Tuning a nanobody against a Phaeodactylibacter protein

The target is a T9SS type A sorting domain-containing protein from Phaeodactylibacter sp.

Target sequence: MEANFRYSLSRPGRVRLTIYDLAGRRVAQLHDATQLSGEHSVLWAPDGRLGKGMYFAHLQTEEGTMALKLMLK

Starting nanobody, numbered sequentially like the target: QVQLVESGGGVVQAGGSLRLSCAASGSNAKILVMAWYRQAPGNVRRLVAAINVIFGDTNYEDSVRGRFTISRDNAENTVSLQMNSLKPEDTAIYYCNVLTFYSPGDPVERSWGQGTQVTVSS

Backbone model:
């Protein structure tokens, strides 16, 4: 399964996009760098070794944070 | 630095109940996940229960599902574990664990409490 994460920045800034399991363990670091303003898209193709179940993505930007639930089948 | 203080451990007979509490203090950190782990003698520390602070979803180890309930109090930054129908196999040191960040630009960090002993006698 693949997931596509979209977000916008109104100004350049640091972005972290991290995937966690339900216990809060980090299972992927998709982005951790400064990005330009504008719309951005990050694709996640989960490692085949990840178990089925619920995960969540945590997006951190200088403009705020967002989280999204994910189901891996 | 988030500081975690566990309480509520002790000795109880099989079939009994205990309620563990963990207070997160000394910090402006935002909490993402609060969890309880346990470690029995000679074993690794394993997840017992977790609650996602943002979505409210909970997760339980299979052996405790239906007997243990994790909950949190938003006003007090406190997570609790209600443990009912306790069995000798539940004997372990129970640890509070939180996943936090201070501001949107800061890395997410994991913090552990010191542990509280739970002993279930037959």
């Amino acid at each position: 399964m693949e997931a596509n994460f979209r977000y916008s920045l109104s100004r350049p800034g640091r972005v972290r996009l991290t995937i966690y399991d339900l216990a809060g363990r980090r299972v992927a670091q998709l982005h951790d760098a400064t990005q330009l303003s504008g719309e951005h898209s990050v694709l996640w193709a989960p490692d085949g070794r990840l178990g089925k179940g619920m995960y969540f993505a945590h997006l951190q930007t200088e403009e705020g944070t967002m989280a999204l639930k994910l189901m891996l089948k | 630095q988030v500081q975690l203080v566990e309480s509520g451990g002790g000795v109880v007979q099989a079939g009994g109940s205990l309620r563990l509490s963990c207070a997160a203090s000394g910090s402006n950190a935002k909490i993402l996940v609060m969890a309880w782990y346990r470690q029995a003698p000679g074993n690794v520390r394993r997840l017992v229960a977790a609650i996602n602070v943002i979505f409210g979803d909970t997760n339980y180890e299979d052996s405790v599902r239906g007997r243990f309930t994790i909950s949190r109090d938003n006003a007090e930054n406190t997570v609790s574990l209600q443990m009912n129908s306790l069995k000798p196999e539940d004997t372990a040191i129970y640890y509070c664990n939180v996943l936090t960040f201070y501001s949107p630009g800061d890395p997410v960090e994991r913090s552990w409490g010191q542990g509280t002993q739970v002993t279930v006698s037959s």

All structures here are computed, not measured, and each outcome reflects how a structure prediction model scores the variant's interface.

The first trial makes the replacement G105→R in the nanobody's CDR3 loop, and the result is superior to the starting design by the score. Glycine offers only a backbone hydrogen bond to the target's R16. Arginine keeps that bond and also reaches the target's E62, resting against it and forming a salt bridge. A positive side chain beside an acidic loop residue is the likely source of the gain. This variant becomes the current lead.

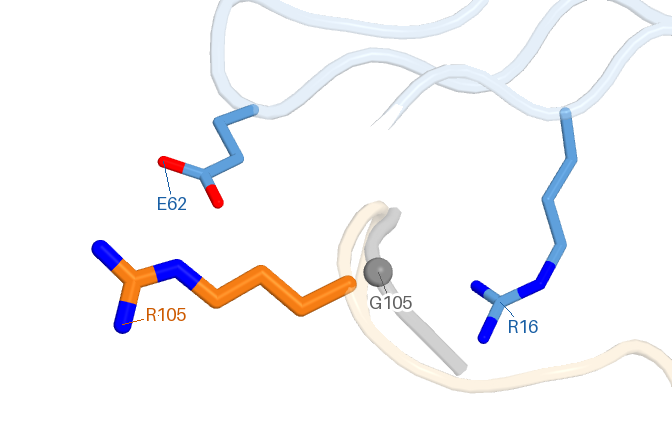
G105→R beside the target's R16 and E62, with the old side chain in gray, the new one in orange and target residues in blue. These views use one predicted model apiece and draw its polar contacts as dashes; only those that persist from model to model count as bonds in the text.

Next come two CDR3 replacements together, F101→Y and V108→A, and the calculation favors the pair. Tyrosine lies against the target's H58 and T65 as phenylalanine did, and its hydroxyl allows a new hydrogen bond to T65. Alanine gives up valine's packing on the target's Y20 and only grazes Y20 and Q60. The added bond is a tempting explanation, but neither replacement is tried alone. Both join the current lead.

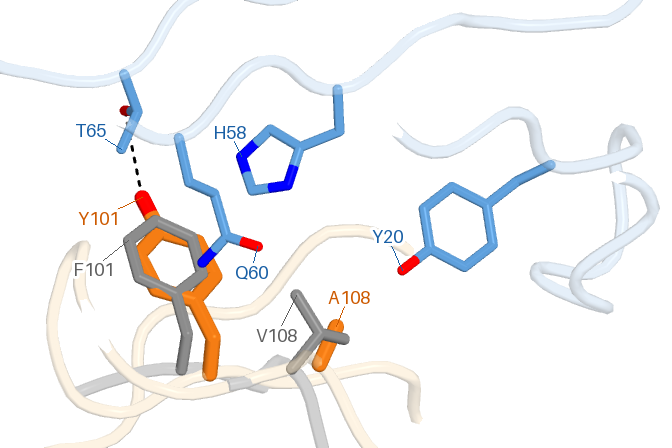
F101→Y and V108→A with the target's Y20, H58, Q60 and T65.

With A29→F in CDR1, the score is essentially unchanged. Neither alanine nor phenylalanine makes a lasting contact with the target, so the larger ring apparently has nothing to work with. The current lead keeps A29.

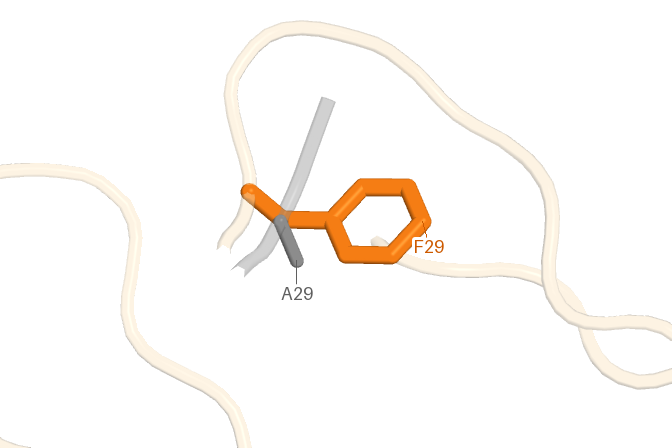
A29→F, with no target residue near enough to draw.

The CDR3 replacement L99→S is strongly disfavored by the calculation. Leucine sits against the target's Y20 and G24, whereas the small, polar serine only brushes A23 and G24. The surroundings shift too: the nanobody's L32 and N52 pick up the target's Y20 and F56, but its P104 leaves T65 and its R110 comes close to the target's R25, a like charge. Leucine seems to supply a hydrophobic filling that the new contacts cannot make up for, and it stays.

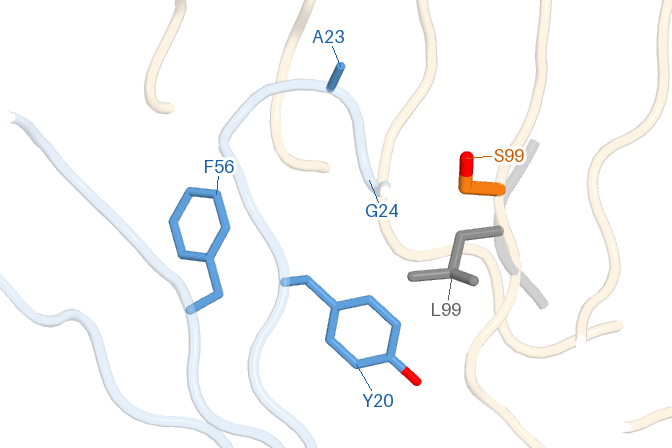
L99→S with the target's Y20, A23, G24 and F56.

Y101→K and R105→L, made together in CDR3, give a variant that is far inferior by the score. In the current lead, Y101 covers the target's H58 and T65 and hydrogen-bonds to T65, while R105 pairs with E62. The replacements remove an aromatic ring from one site and a positive charge from the other. The model cannot place this variant reliably, so there are no new contacts to read, and the loss cannot be assigned to either change. Both are dropped.

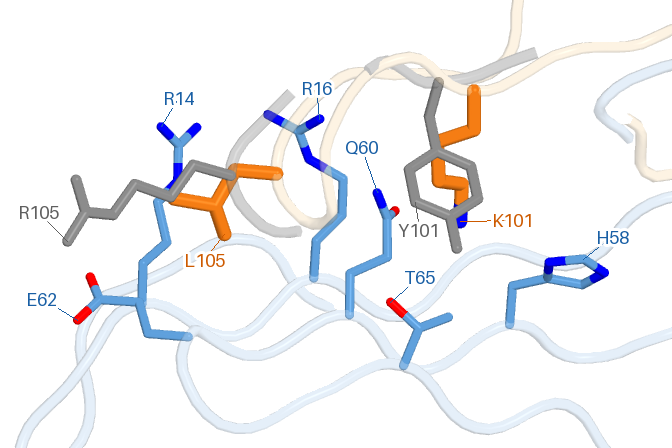
Y101→K and R105→L with the target's R14, R16, H58, Q60, E62 and T65.

The following trial makes L99→V in CDR3, which the calculation disfavors, though less severely than serine. Valine still meets the target's G24 but no longer reaches Y20. The nanobody's L32 and N52 again gain contacts, and its R110 bonds to the backbone of the target's A23, yet its Y101 loses both its packing and its hydrogen bond at T65. Taken together, the variants suggest that position 99 needs leucine's length as well as its hydrophobicity. L99 remains.

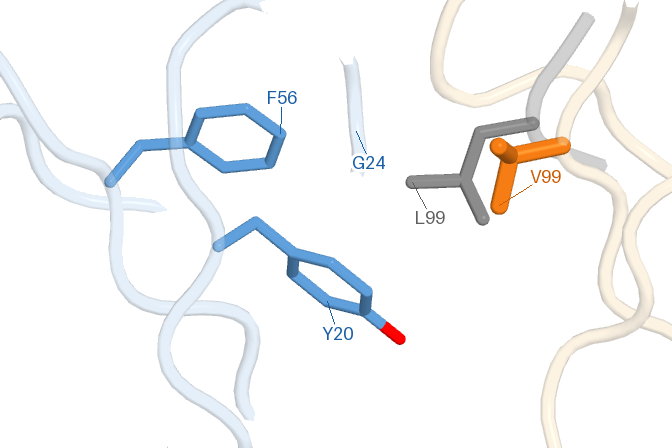
L99→V with the target's Y20, G24 and F56.

Combining V33→T in CDR1 with S103→N in CDR3 leaves the score about level. Threonine, close to valine in shape, keeps the contacts with the target's A23, G24 and F56 and adds a hydrogen bond to the A23 backbone. Position 103 only skims the target's Q60 either way. The nanobody's L32 and D57 also gain contacts with F56 and L22, respectively. The extra bond may merely repay the cost of taking a hydroxyl out of water, although the paired changes leave this open. Neither is kept.

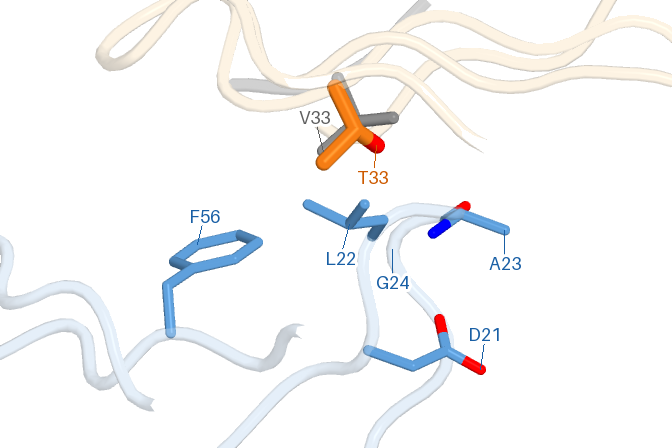
V33→T with the target's D21, L22, A23, G24 and F56.

Reversing a CDR3 charge with R105→D proves inferior by the score. The backbone hydrogen bond to the target's R16 survives, as it need not depend on the side chain. The salt bridge to the target's E62, however, gives way to two negative charges close together. Lost attraction and added repulsion probably both count, and the current lead retains arginine.

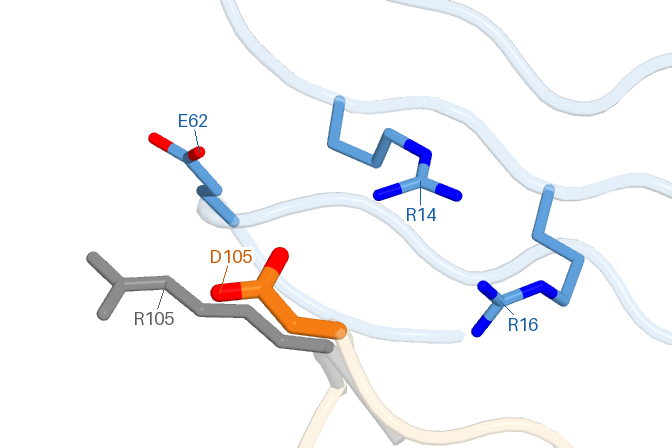
R105→D with the target's R14, R16 and E62.

In CDR2, F55→A is heavily disfavored by the calculation. Phenylalanine spreads across the target's A67, L68 and K69, three consecutive strand residues, while alanine touches only K69. The nanobody's N52 gains a contact with the target's F56, which evidently does not compensate. A broad nonpolar side chain appears to be needed to cover this stretch, so F55 stays.

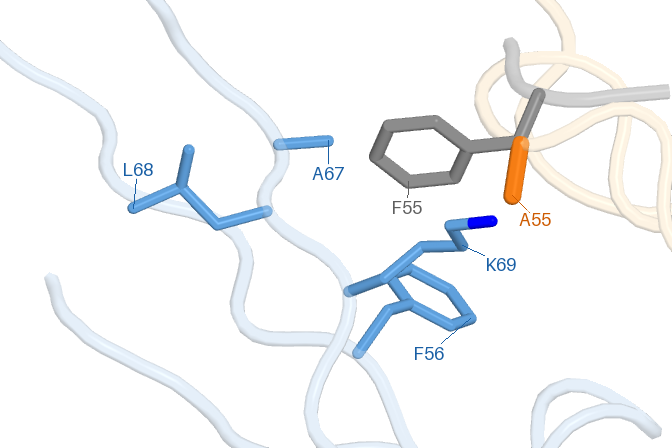
F55→A with the target's F56, A67, L68 and K69.

The calculation has no real preference when the CDR3 replacement P104→Y is tried. Proline rests on the target's T65 and makes a backbone hydrogen bond to Q60. Tyrosine loses both and settles against T61 and E62 instead. One set of contacts seems to be traded for another of similar worth, and the current lead holds on to proline.

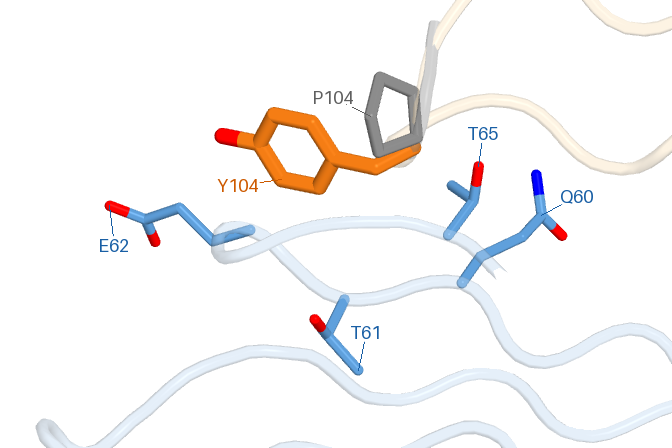
P104→Y with the target's Q60, T61, E62 and T65.

V33→L in CDR1 and N52→W in CDR2 are tried together, and the design is inferior by the score. Asparagine hardly reaches the target's F56, whereas tryptophan lies against Y20, L22, G24 and F56 and hydrogen-bonds to the L22 backbone. Leucine, meanwhile, keeps only A23 of valine's three partners, losing G24 and F56.

Elsewhere, the nanobody's D57 gains F56 and its R110 bonds to the A23 and G24 backbone, but its I54 leaves A67 and its L99 leaves G24. Two enlarged side chains may be crowding out a fit that already worked, though their separate effects are unknown. Neither is carried forward.

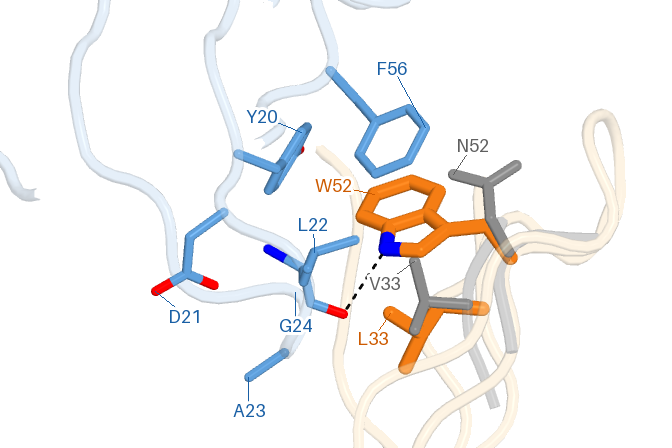
V33→L and N52→W with the target's Y20, D21, L22, A23, G24 and F56.

R110→T, toward the end of CDR3, is inferior by a wide margin in the score. In the current lead, this arginine lies against the target's R25, and in the starting design it hydrogen-bonds to the backbone of A23 and G24. With threonine, no dependable arrangement of the complex emerges. The shorter side chain may be unable to reach this target loop, but the one contact with R25 hardly explains so large a loss. R110 is retained.

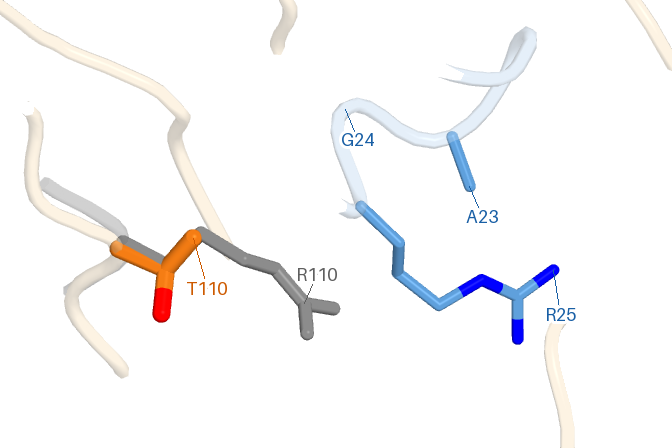
R110→T, laid onto the earlier design's pose, with the target's A23, G24 and R25.

The replacement T100→S in CDR3 is favored by the calculation. Neither residue touches the target consistently, so the contacts do not account for the gain. Position 100 lies between the nanobody's L99 and Y101, and removing a methyl group might help the loop present those two, but that is conjecture. S100 enters the current lead.

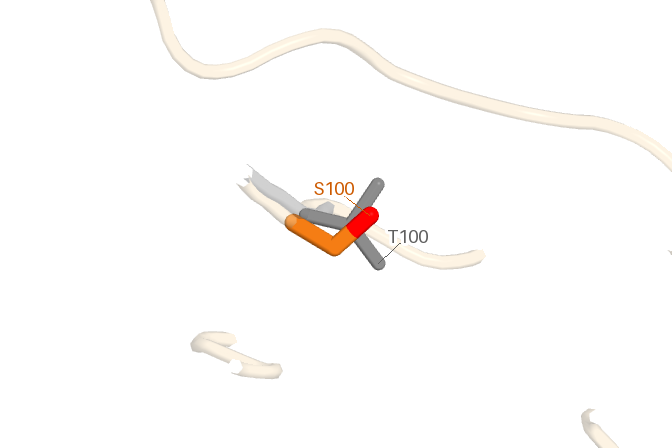
T100→S, with no target residue near enough to draw.

L32→M in CDR1 comes out about even by the score. Methionine preserves leucine's contact with the target's H58 and extends to F56, which the nanobody's F55 now touches as well. Either of these similarly sized nonpolar residues seems to suit the site, and the current lead keeps leucine.

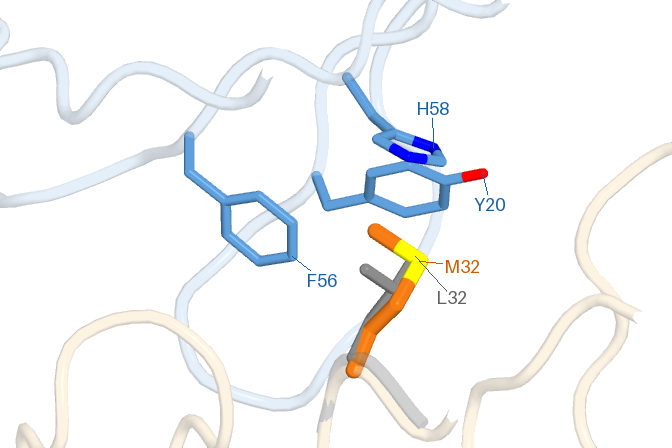
L32→M with the target's Y20, F56 and H58.

With R105→K in CDR3, the calculation sees little difference. Lysine keeps the backbone hydrogen bond to the target's R16 and still lies against E62, although the salt bridge is no longer present. Alongside the glycine and aspartate results, this suggests that a long, positive side chain near E62 matters more than one exact pairing. R105 stays in place.

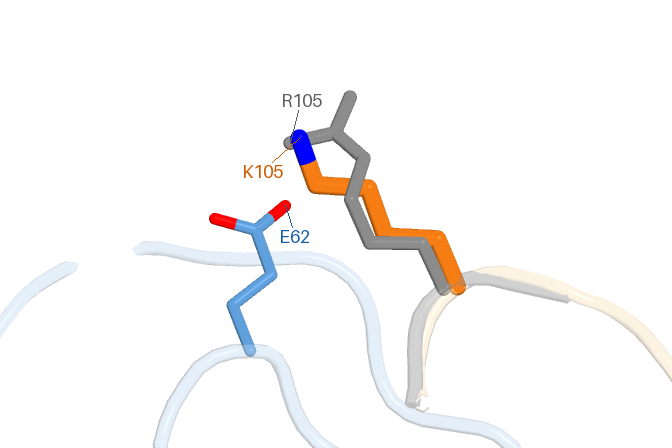
R105→K with the target's E62.

The CDR1 replacement L32→R is sharply disfavored by the calculation. Leucine rests on the target's H58, while the arginine variant yields no trustworthy docking from which to read contacts. Since methionine is tolerated here, a plausible reading is that a bulkier, charged group fits poorly among the target's aromatic side chains. The replacement is discarded.

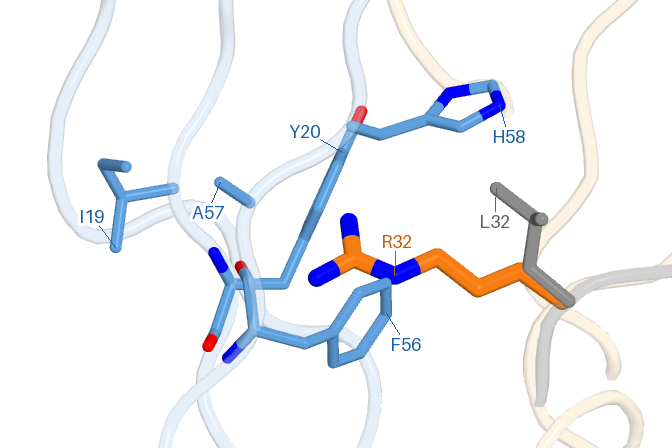
L32→R, laid onto the earlier design's pose, with the target's I19, Y20, F56, A57 and H58.

The best design overall carries T100→S, F101→Y, G105→R and V108→A, all in CDR3. It is far superior to the starting nanobody by the score, and its interface is predicted with confidence.

Final sequence: QVQLVESGGGVVQAGGSLRLSCAASGSNAKILVMAWYRQAPGNVRRLVAAINVIFGDTNYEDSVRGRFTISRDNAENTVSLQMNSLKPEDTAIYYCNVLSYYSPRDPAERSWGQGTQVTVSS

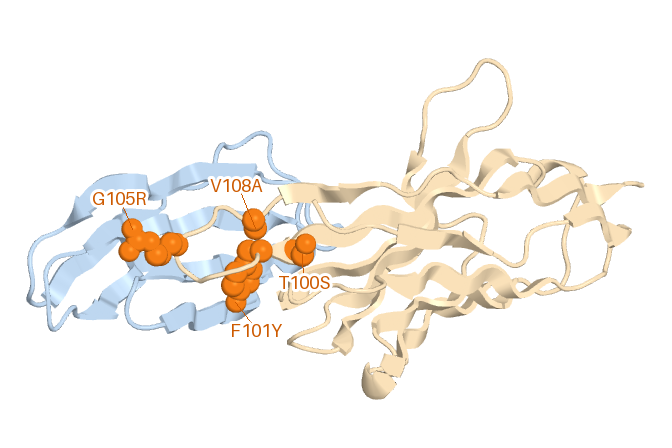
The whole final complex, with the target in pale blue, the nanobody in pale orange and the side chains that differ from the start as orange spheres.

For this target, the predictions favor a binder that covers the strand surface with well-fitted hydrophobic side chains. Binder position 99 needs leucine's reach to the target's Y20 and G24, position 55 a large residue such as phenylalanine across A67, L68 and K69, and position 32 a leucine or methionine against H58. Tyrosine at 101 over H58 and T65, and a compact residue at 33 against A23, G24 and F56, also fit the predictions, though the evidence comes from paired replacements.

Around that core, the predictions favor arginine or lysine at binder position 105 near the target's E62, arginine at 110 beside the A23 to R25 loop, and serine at 100, for reasons that remain unclear. The binder's D57 also pairs with the target's K69 in the final model, but no trial tests it. The changes to avoid are shrinking binder positions 55, 99 or 110, putting arginine at 32, placing an acid next to the target's E62, and enlarging positions 33 and 52 together.